# Designing a minibinder against 2-iminobutanoate/2-iminopropanoate deaminase

The target is 2-iminobutanoate/2-iminopropanoate deaminase from Pseudomonadota.

Target sequence: MRITMQSPAIPAPRFRYSPCVRIGQVYQVSGMVALDPVSGQLEGGGVGAETTRILANLLAALPDYGLTLDDLLIARIFTTRFEQFSAINAAWEAVFDERVTPPARTTVGVSALPLNATVEIEFSFVKSSLRKVHQK

Starting binder sequence: MKKKIKYKISKKLAEKFMEKLIKLAFFNRDPTVQQVFRALLLLSSGKEEEISEEELSEVLDKAFKKYPKIKKLYEKLQ

Here is the predicted structure of the unmutated complex.
């Protein structure tokens, strides 16, 4: 049974798609571009700024989805500027540094993205029934 | 006596707070911290009606008690 997930932190979709859908423990977040949540316009500033905005918007939506970053299984990064991968990775590692276990990740170059974005990220989550703390 | 707003957070402060908080990358897995991101985004985006003053105070009180570094960040941005 597929359920749509809602968050006021995410702009309402302007086209026929769901920002997030859930089946059982699996949550699929539609590819996000770096939208300013007030204007609904793309936040410019390059691939690093776009990556940071996407991650901030994701973190703001997660409480409404009942998820944490520990539930993130895969992030799929699409960019029109693959030659600037290091800037994307720097923004990513500011969020997923040595203290945070990162998800699986794919990064690929593409010819175009919606709204002339330079970065889009798709997220897949699987919710764990337990919070694990490694104690040794 | 008039009820005082416990935390005054302008749109500009909310954006700066969120920008600094995300770059620190600590405790991002914790729902308490994610609630702060949600509150800050709602305030910075003009959606303050989606979070009451009571909810905002509760979210920030919990986060500040659990993570003094987040409280120190808030105080520095005042």
């Amino acid at each position: 049974m597929r359920i749509t997930m809602q968050s006021p932190a995410i702009p309402a979709p302007r086209f026929r798609y769901s920002p997030c859908v859930r089946i059982g423990q699996v949550y699929q977040v539609s590819g996000m571009v770096a939208l300013d949540p007030v204007s609904g316009q793309l936040e410019g500033g390059g691939v690093g700024a776009e990556t940071t905005r996407i991650l901030a918007n994701l973190l703001a939506a997660l409480p409404d989805y009942g998820l944490t970053l520990d539930d993130l299984l895969i992030a799929r990064i699409f960019t029109t500027r693959f030659e600037q991968f290091s800037a994307i990775n720097a923004a990513w590692e500011a969020v997923f540094d040595e203290r945070v276990t990162p998800p699986a990740r794919t990064t690929v170059g593409v010819s175009a993205l919606p709204l002339n974005a330079t970065v889009e990220i798709e997220f897949s989550f699987v919710k764990s029934s337990l919070r694990k703390v490694h104690q040794k | 006596m008039k009820k005082k707003i416990k935390y005054k957070i302008s749109k500009k402060l909310a954006e700066k707070f969120m920008e600094k908080l995300i770059k620190l990358a600590f405790f991002n897995r914790d729902p308490t911290v994610q609630q702060v991101f949600r509150a800050l985004l709602l305030l910075s985006s003009g959606k303050e009606e989606e979070i009451s003053e009571e909810e905002l105070s509760e979210v920030l009180d919990k986060a500040f008690k659990k993570y003094p570094k987040i409280k120190k960040l808030y105080e520095k941005l005042q």

All structures here are predicted, and each binding outcome is computed from them rather than measured.

1. What does L41V, in the binder's third helix, do in the first round? Computed binding stays about the same. Valine is shorter than leucine but rests against the same target residues, A9, P37 and A60. Elsewhere, binder E15 loses its salt bridge to target R53. The starting sequence remains the best design so far.

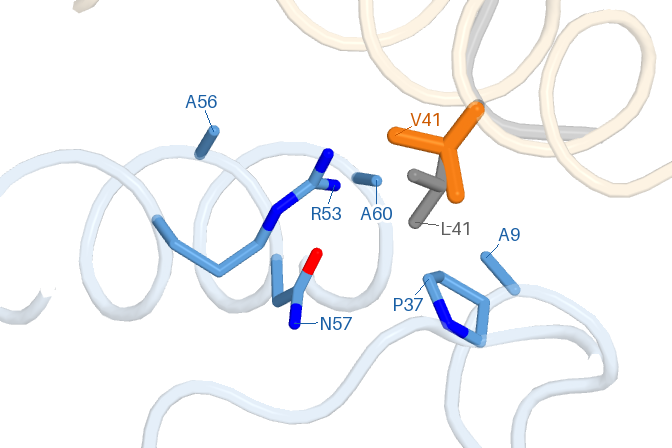
L41V near target A9, P37 and A60, with the old side chain gray, the new one orange and target residues blue. Each close-up shows one of several predicted models, with close polar atoms joined by dashes; the text goes by what most predictions agree on, which may be fewer bonds.

2. How does E15Q/Q34I, in the first and third helices, fare? The modelled interaction gets much weaker, with no reliable placement of the binder. Beforehand, E15 pairs with target R53, while Q34 lies against target L59, L62, P63 and T68 and hydrogen-bonds to the backbone of L67 and L69. Isoleucine's side chain cannot make those bonds, a plausible cost, though neither edit is tested alone.

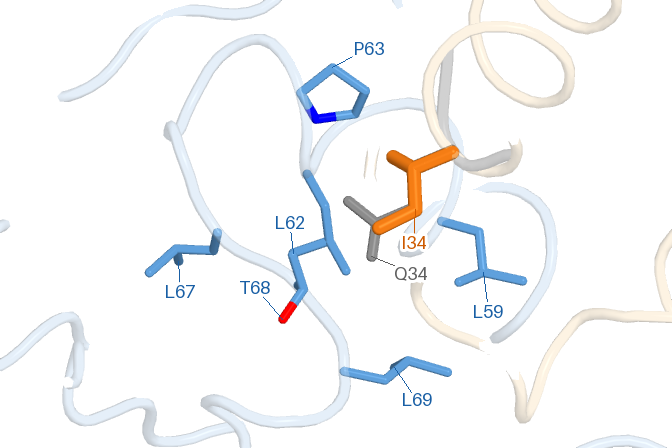
Q34I, laid onto the earlier pose, among target L59, L62, P63, L67, T68 and L69.

3. What follows from F26L/Q34M? Computed binding goes down sharply, and the model cannot settle on a complex. F26, in the second helix, originally leans on target R99, and leucine offers less surface. Methionine approaches glutamine's length but lacks its hydrogen-bonding amide. Either change could be responsible.

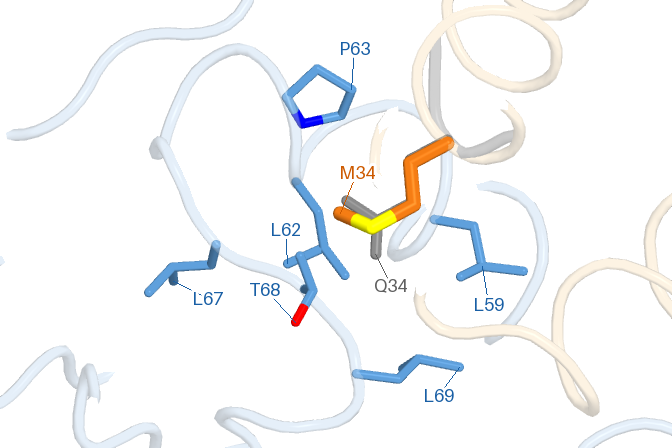
Q34M, laid onto the earlier pose, near target L59, P63, L67 and L69.

4. How does the third helix take S44N/S45K? The variant is far less likely to bind, by the model. Originally S44 grazes target V38 and S45 sits against target P37. A long, charged lysine may fit poorly beside this loop, but the new pose is too uncertain to say.

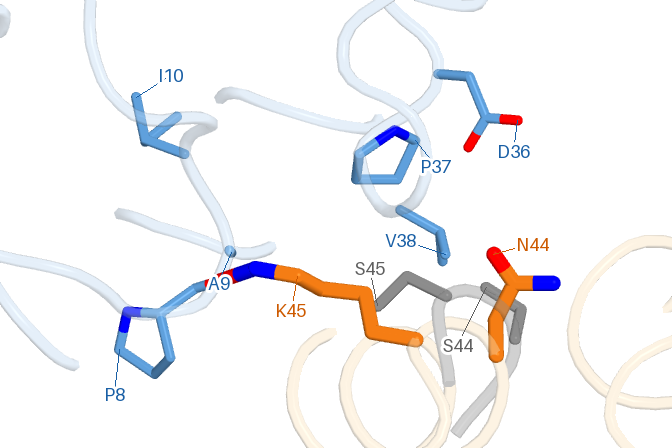
S44N/S45K beside target P8, A9, P37 and V38.

5. Which way does N28R/F37V move the prediction? It is expected to reduce affinity, and no dependable pose emerges. N28, in the second helix, only skims the target, whereas F37, in the third, covers target L59 and A60. Valine may leave that nonpolar patch underfilled, though the bulky arginine could also contribute.

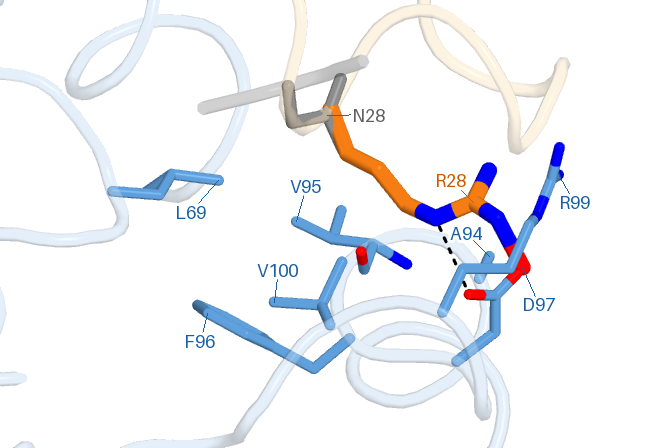
N28R near target L69, V95, D97 and R99.

6. What comes of L41Y/S44Q? Computed binding goes up greatly, making this the best design so far. Y41 keeps leucine's contacts, reaches target N57 and hydrogen-bonds to the backbone of target A9. Q44 rests on target P37, where serine only brushed V38. Longer side chains with polar tips seem to suit this edge, although their shares cannot be separated. Elsewhere, binder R29 gains contact with target L69, while binder E15 and I22 lose target R53 and L59, respectively.

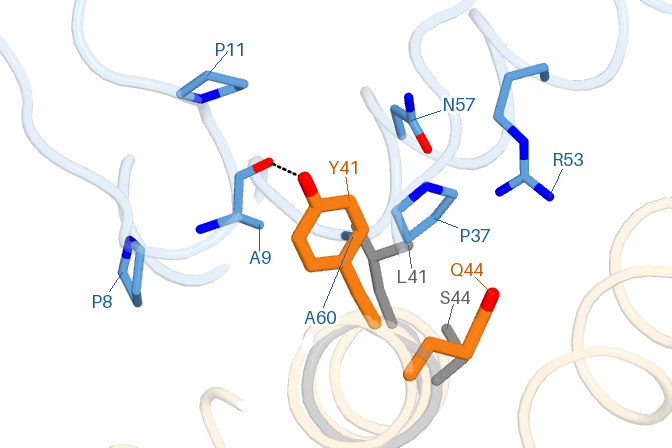
L41Y/S44Q with target A9, P37, N57 and A60.

7. What happens when N28L/Q34I is added to that design? The pair is predicted to weaken binding severely, leaving the binder's position unresolved. N28 had been touching target L59, and Q34 target L59, L62, P63 and T68. Every nonpolar replacement of Q34 so far accompanies a large drop, suggesting that its amide matters, though each comes with another edit.

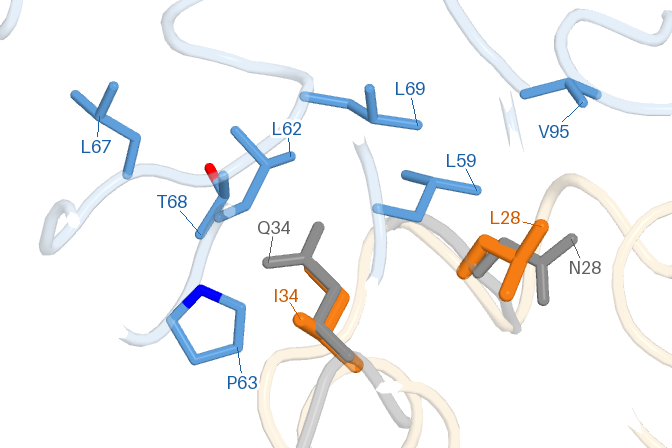
N28L/Q34I near target L59, L62, P63 and T68.

8. Where does I22N/R38I leave the binder? It is much less likely to bind, by the model, which finds no trustworthy arrangement. I22, in the first helix, had nestled among target T52, L55, A56 and V95, a largely nonpolar patch that probably suits asparagine poorly. R38, in the third, had formed a salt bridge with target D64, which isoleucine cannot supply.

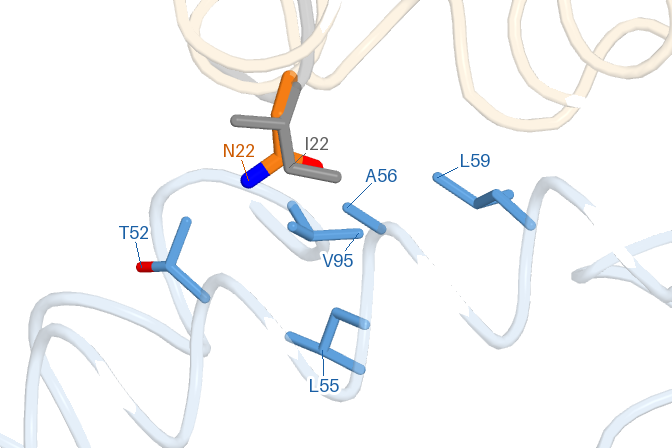
I22N, laid onto the earlier pose, among target T52, L55, A56, L59 and V95.

9. What is the effect of A25P/F37L? The modelled interaction gets far weaker. Binder position 25 keeps target D97 but loses V95, and position 37 keeps target L59 but loses A60. Proline may also distort the second helix, since it lacks the backbone hydrogen needed for helical bonding.

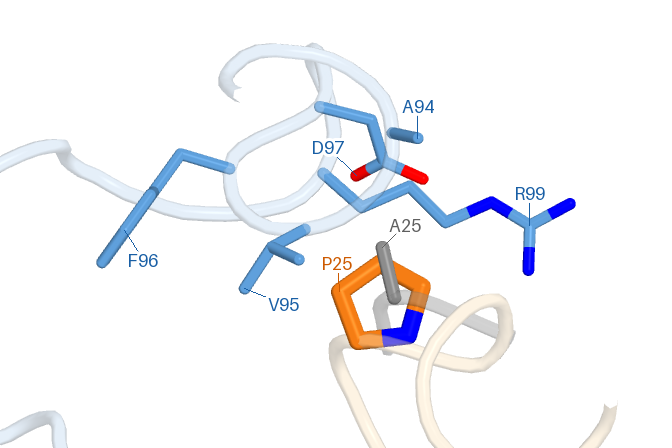
A25P beside target A94, V95 and D97.

10. How does F37Y/E50D compare with the best design so far? Computed binding goes down. Y37 still meets target L59 and A60, and D50, in a binder loop, still meets target P8. However, the binder shifts: despite some new contacts, its M18 leaves target A56 and its I22 leaves target L55 and A56. The added hydroxyl may be awkward on a nonpolar patch, but the shorter acid could also matter.

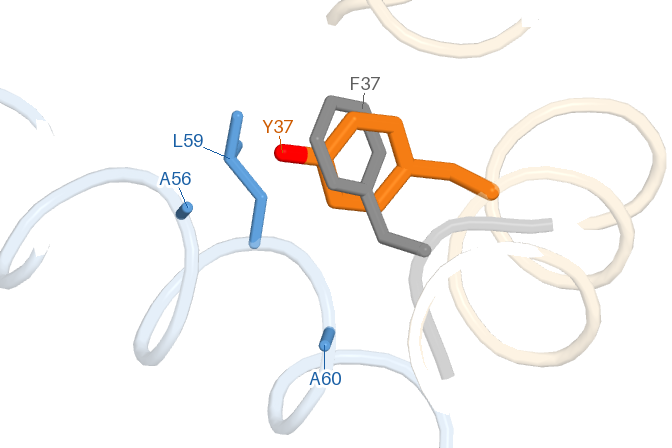
F37Y against target A56, L59 and A60.

11. What does the model make of N28Y/R38M? These edits are expected to reduce affinity greatly. The binder adopts a different pose, in which Y28 has no lasting target contact, unlike N28 on target L59. M38 lies on target V95, having left arginine's partners A60, P63 and D64. Losing the salt bridge, adding bulk at position 28, or both may displace the binder.

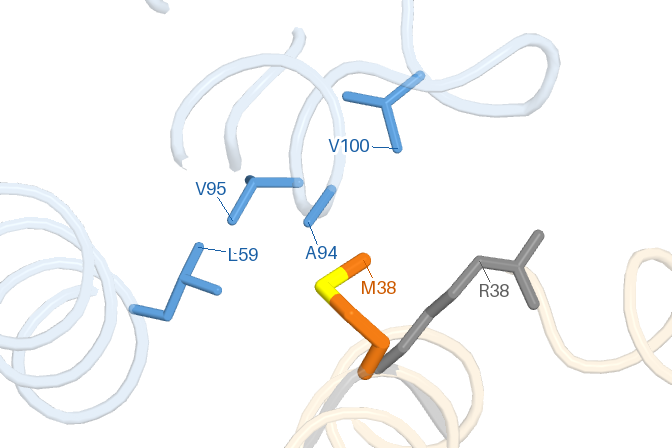
R38M near target L59, A94, V95 and V100, with the old binder laid onto the new pose.

12. What does reversing a first-helix charge with E15K do? It is predicted to strengthen binding, and the variant becomes the best design so far. E15 had no stable partner after round 6, whereas K15 forms a salt bridge with target D36. Binder E19 also pairs with target R53, and binder I22 regains target L59. These gains apparently outweigh placing K15 near the target's positive R53 and E19 near its negative E43.

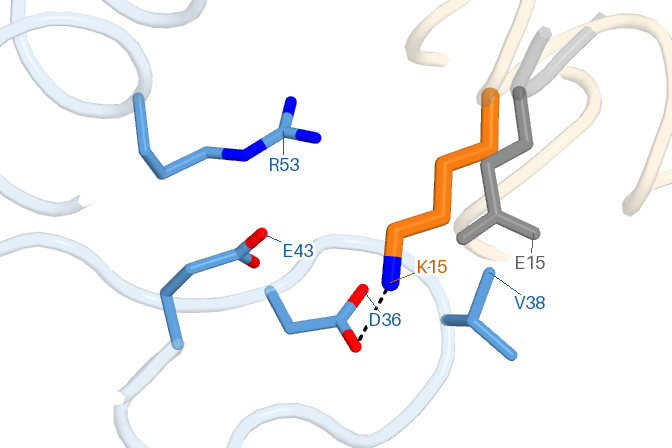
E15K with target D36, V38, E43 and R53.

13. How does N28L fare alone? The modelled interaction gets weaker. Although more hydrophobic, leucine only grazes target L59 and L69, where asparagine sat against L59. Binder Y41 gains a hydrogen bond to target N57, but binder K15 and M18 lose target D36 and A56, respectively. The edit may subtly change how the helices sit.

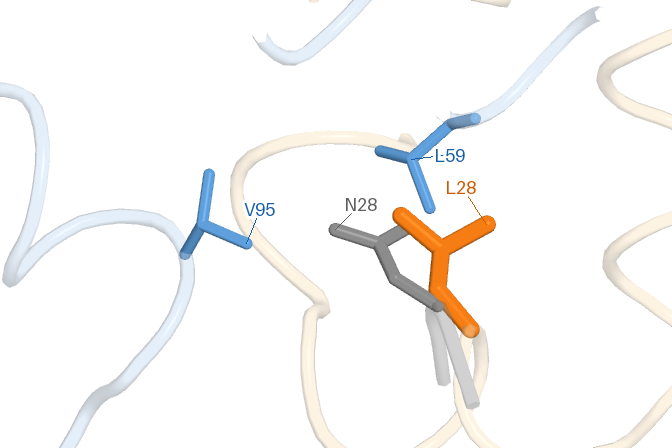
N28L beside target L59 and V95.

14. What results from K23F, in the first helix? Computed binding goes down steeply. Phenylalanine makes fuller contact with target A94 than lysine does, so local packing does not explain the drop. The cost may lie farther away, where binder K15 loses its salt bridge to target D36 and binder K47 its packing against target P8.

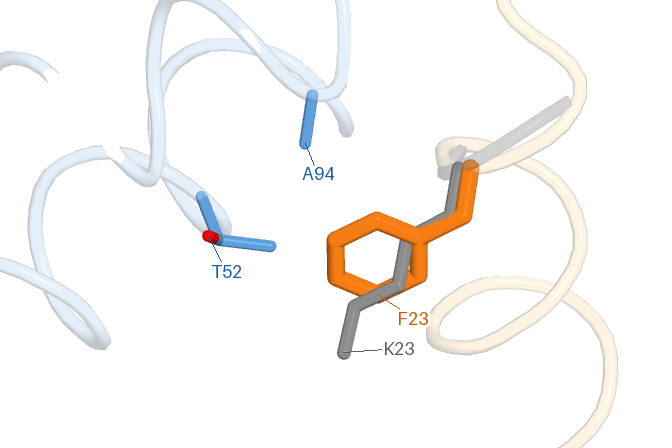
K23F near target T52 and A94.

15. How does N28L/P31E turn out? This variant is far less likely to bind, by the model. The changes of round 13 largely recur, and E31 scarcely reaches target T68, on which proline rested. The drop exceeds that of N28L alone, implicating P31E, perhaps because proline both fits there and shapes the start of the third helix.

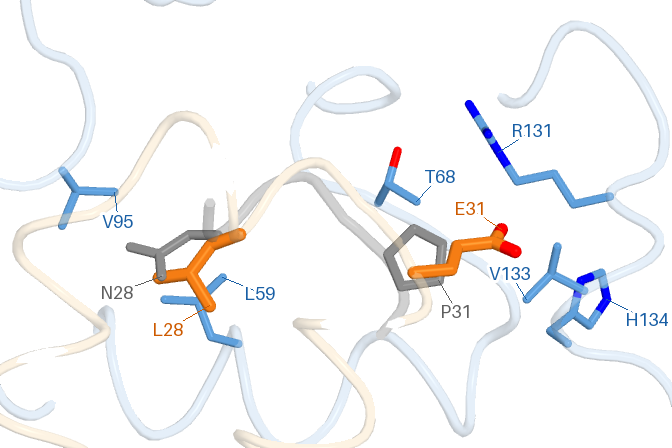
N28L/P31E with target L59, T68 and V95.

16. What does F26Y/S45A bring? It is expected to enhance affinity and gives the best design so far. Y26 keeps an aromatic ring against target R99, while A45 touches target P37 more lightly than serine did. These contacts do not explain the gain, and neither edit can be credited alone.

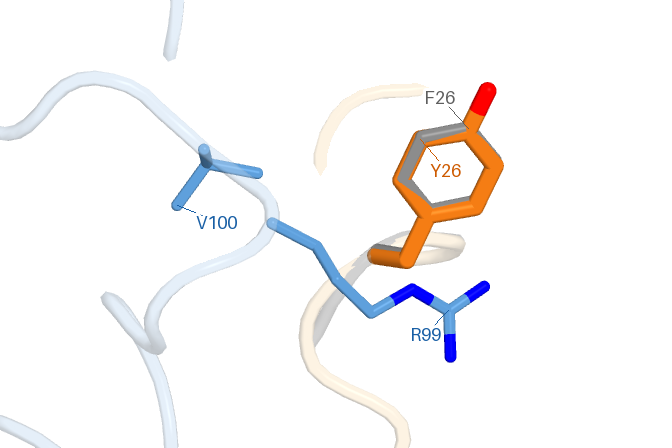
F26Y beside target R99 and V100.

The best design overall comes from round 16 and carries E15K/F26Y/L41Y/S44Q/S45A. Its computed binding is far stronger than the start's, and its interface is predicted with confidence.

Final binder sequence: MKKKIKYKISKKLAKKFMEKLIKLAYFNRDPTVQQVFRALYLLQAGKEEEISEEELSEVLDKAFKKYPKIKKLYEKLQ

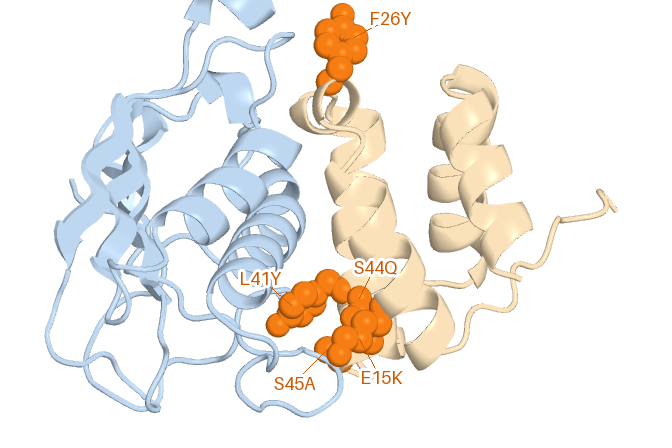
The whole final complex, with the target pale blue, the binder pale orange and side chains that differ from the start as orange spheres.

Against this target, the predictions favor a nonpolar center: binder I22 and F37 over target L55, A56, L59 and A60, with small A25 against target V95. Around it they favor polar anchors: binder Q34's amide at the backbone of target L67 and L69, and positive K15, R29 and R38 opposite target D36, D70 and D64, respectively. At the edges, they favor binder Y41 bonding to target A9, together with Q44 on target P37, plus an aromatic ring at binder position 26 and a small residue at 45.

The predictions disfavor hydrophobic replacements at binder K23 and N28, at least those tried, and glutamate in place of P31. With less certainty, because the edits come in pairs, they also disfavor removing the polar groups of Q34 or R38, making I22 polar, replacing F37, or putting proline at 25 or lysine at 45.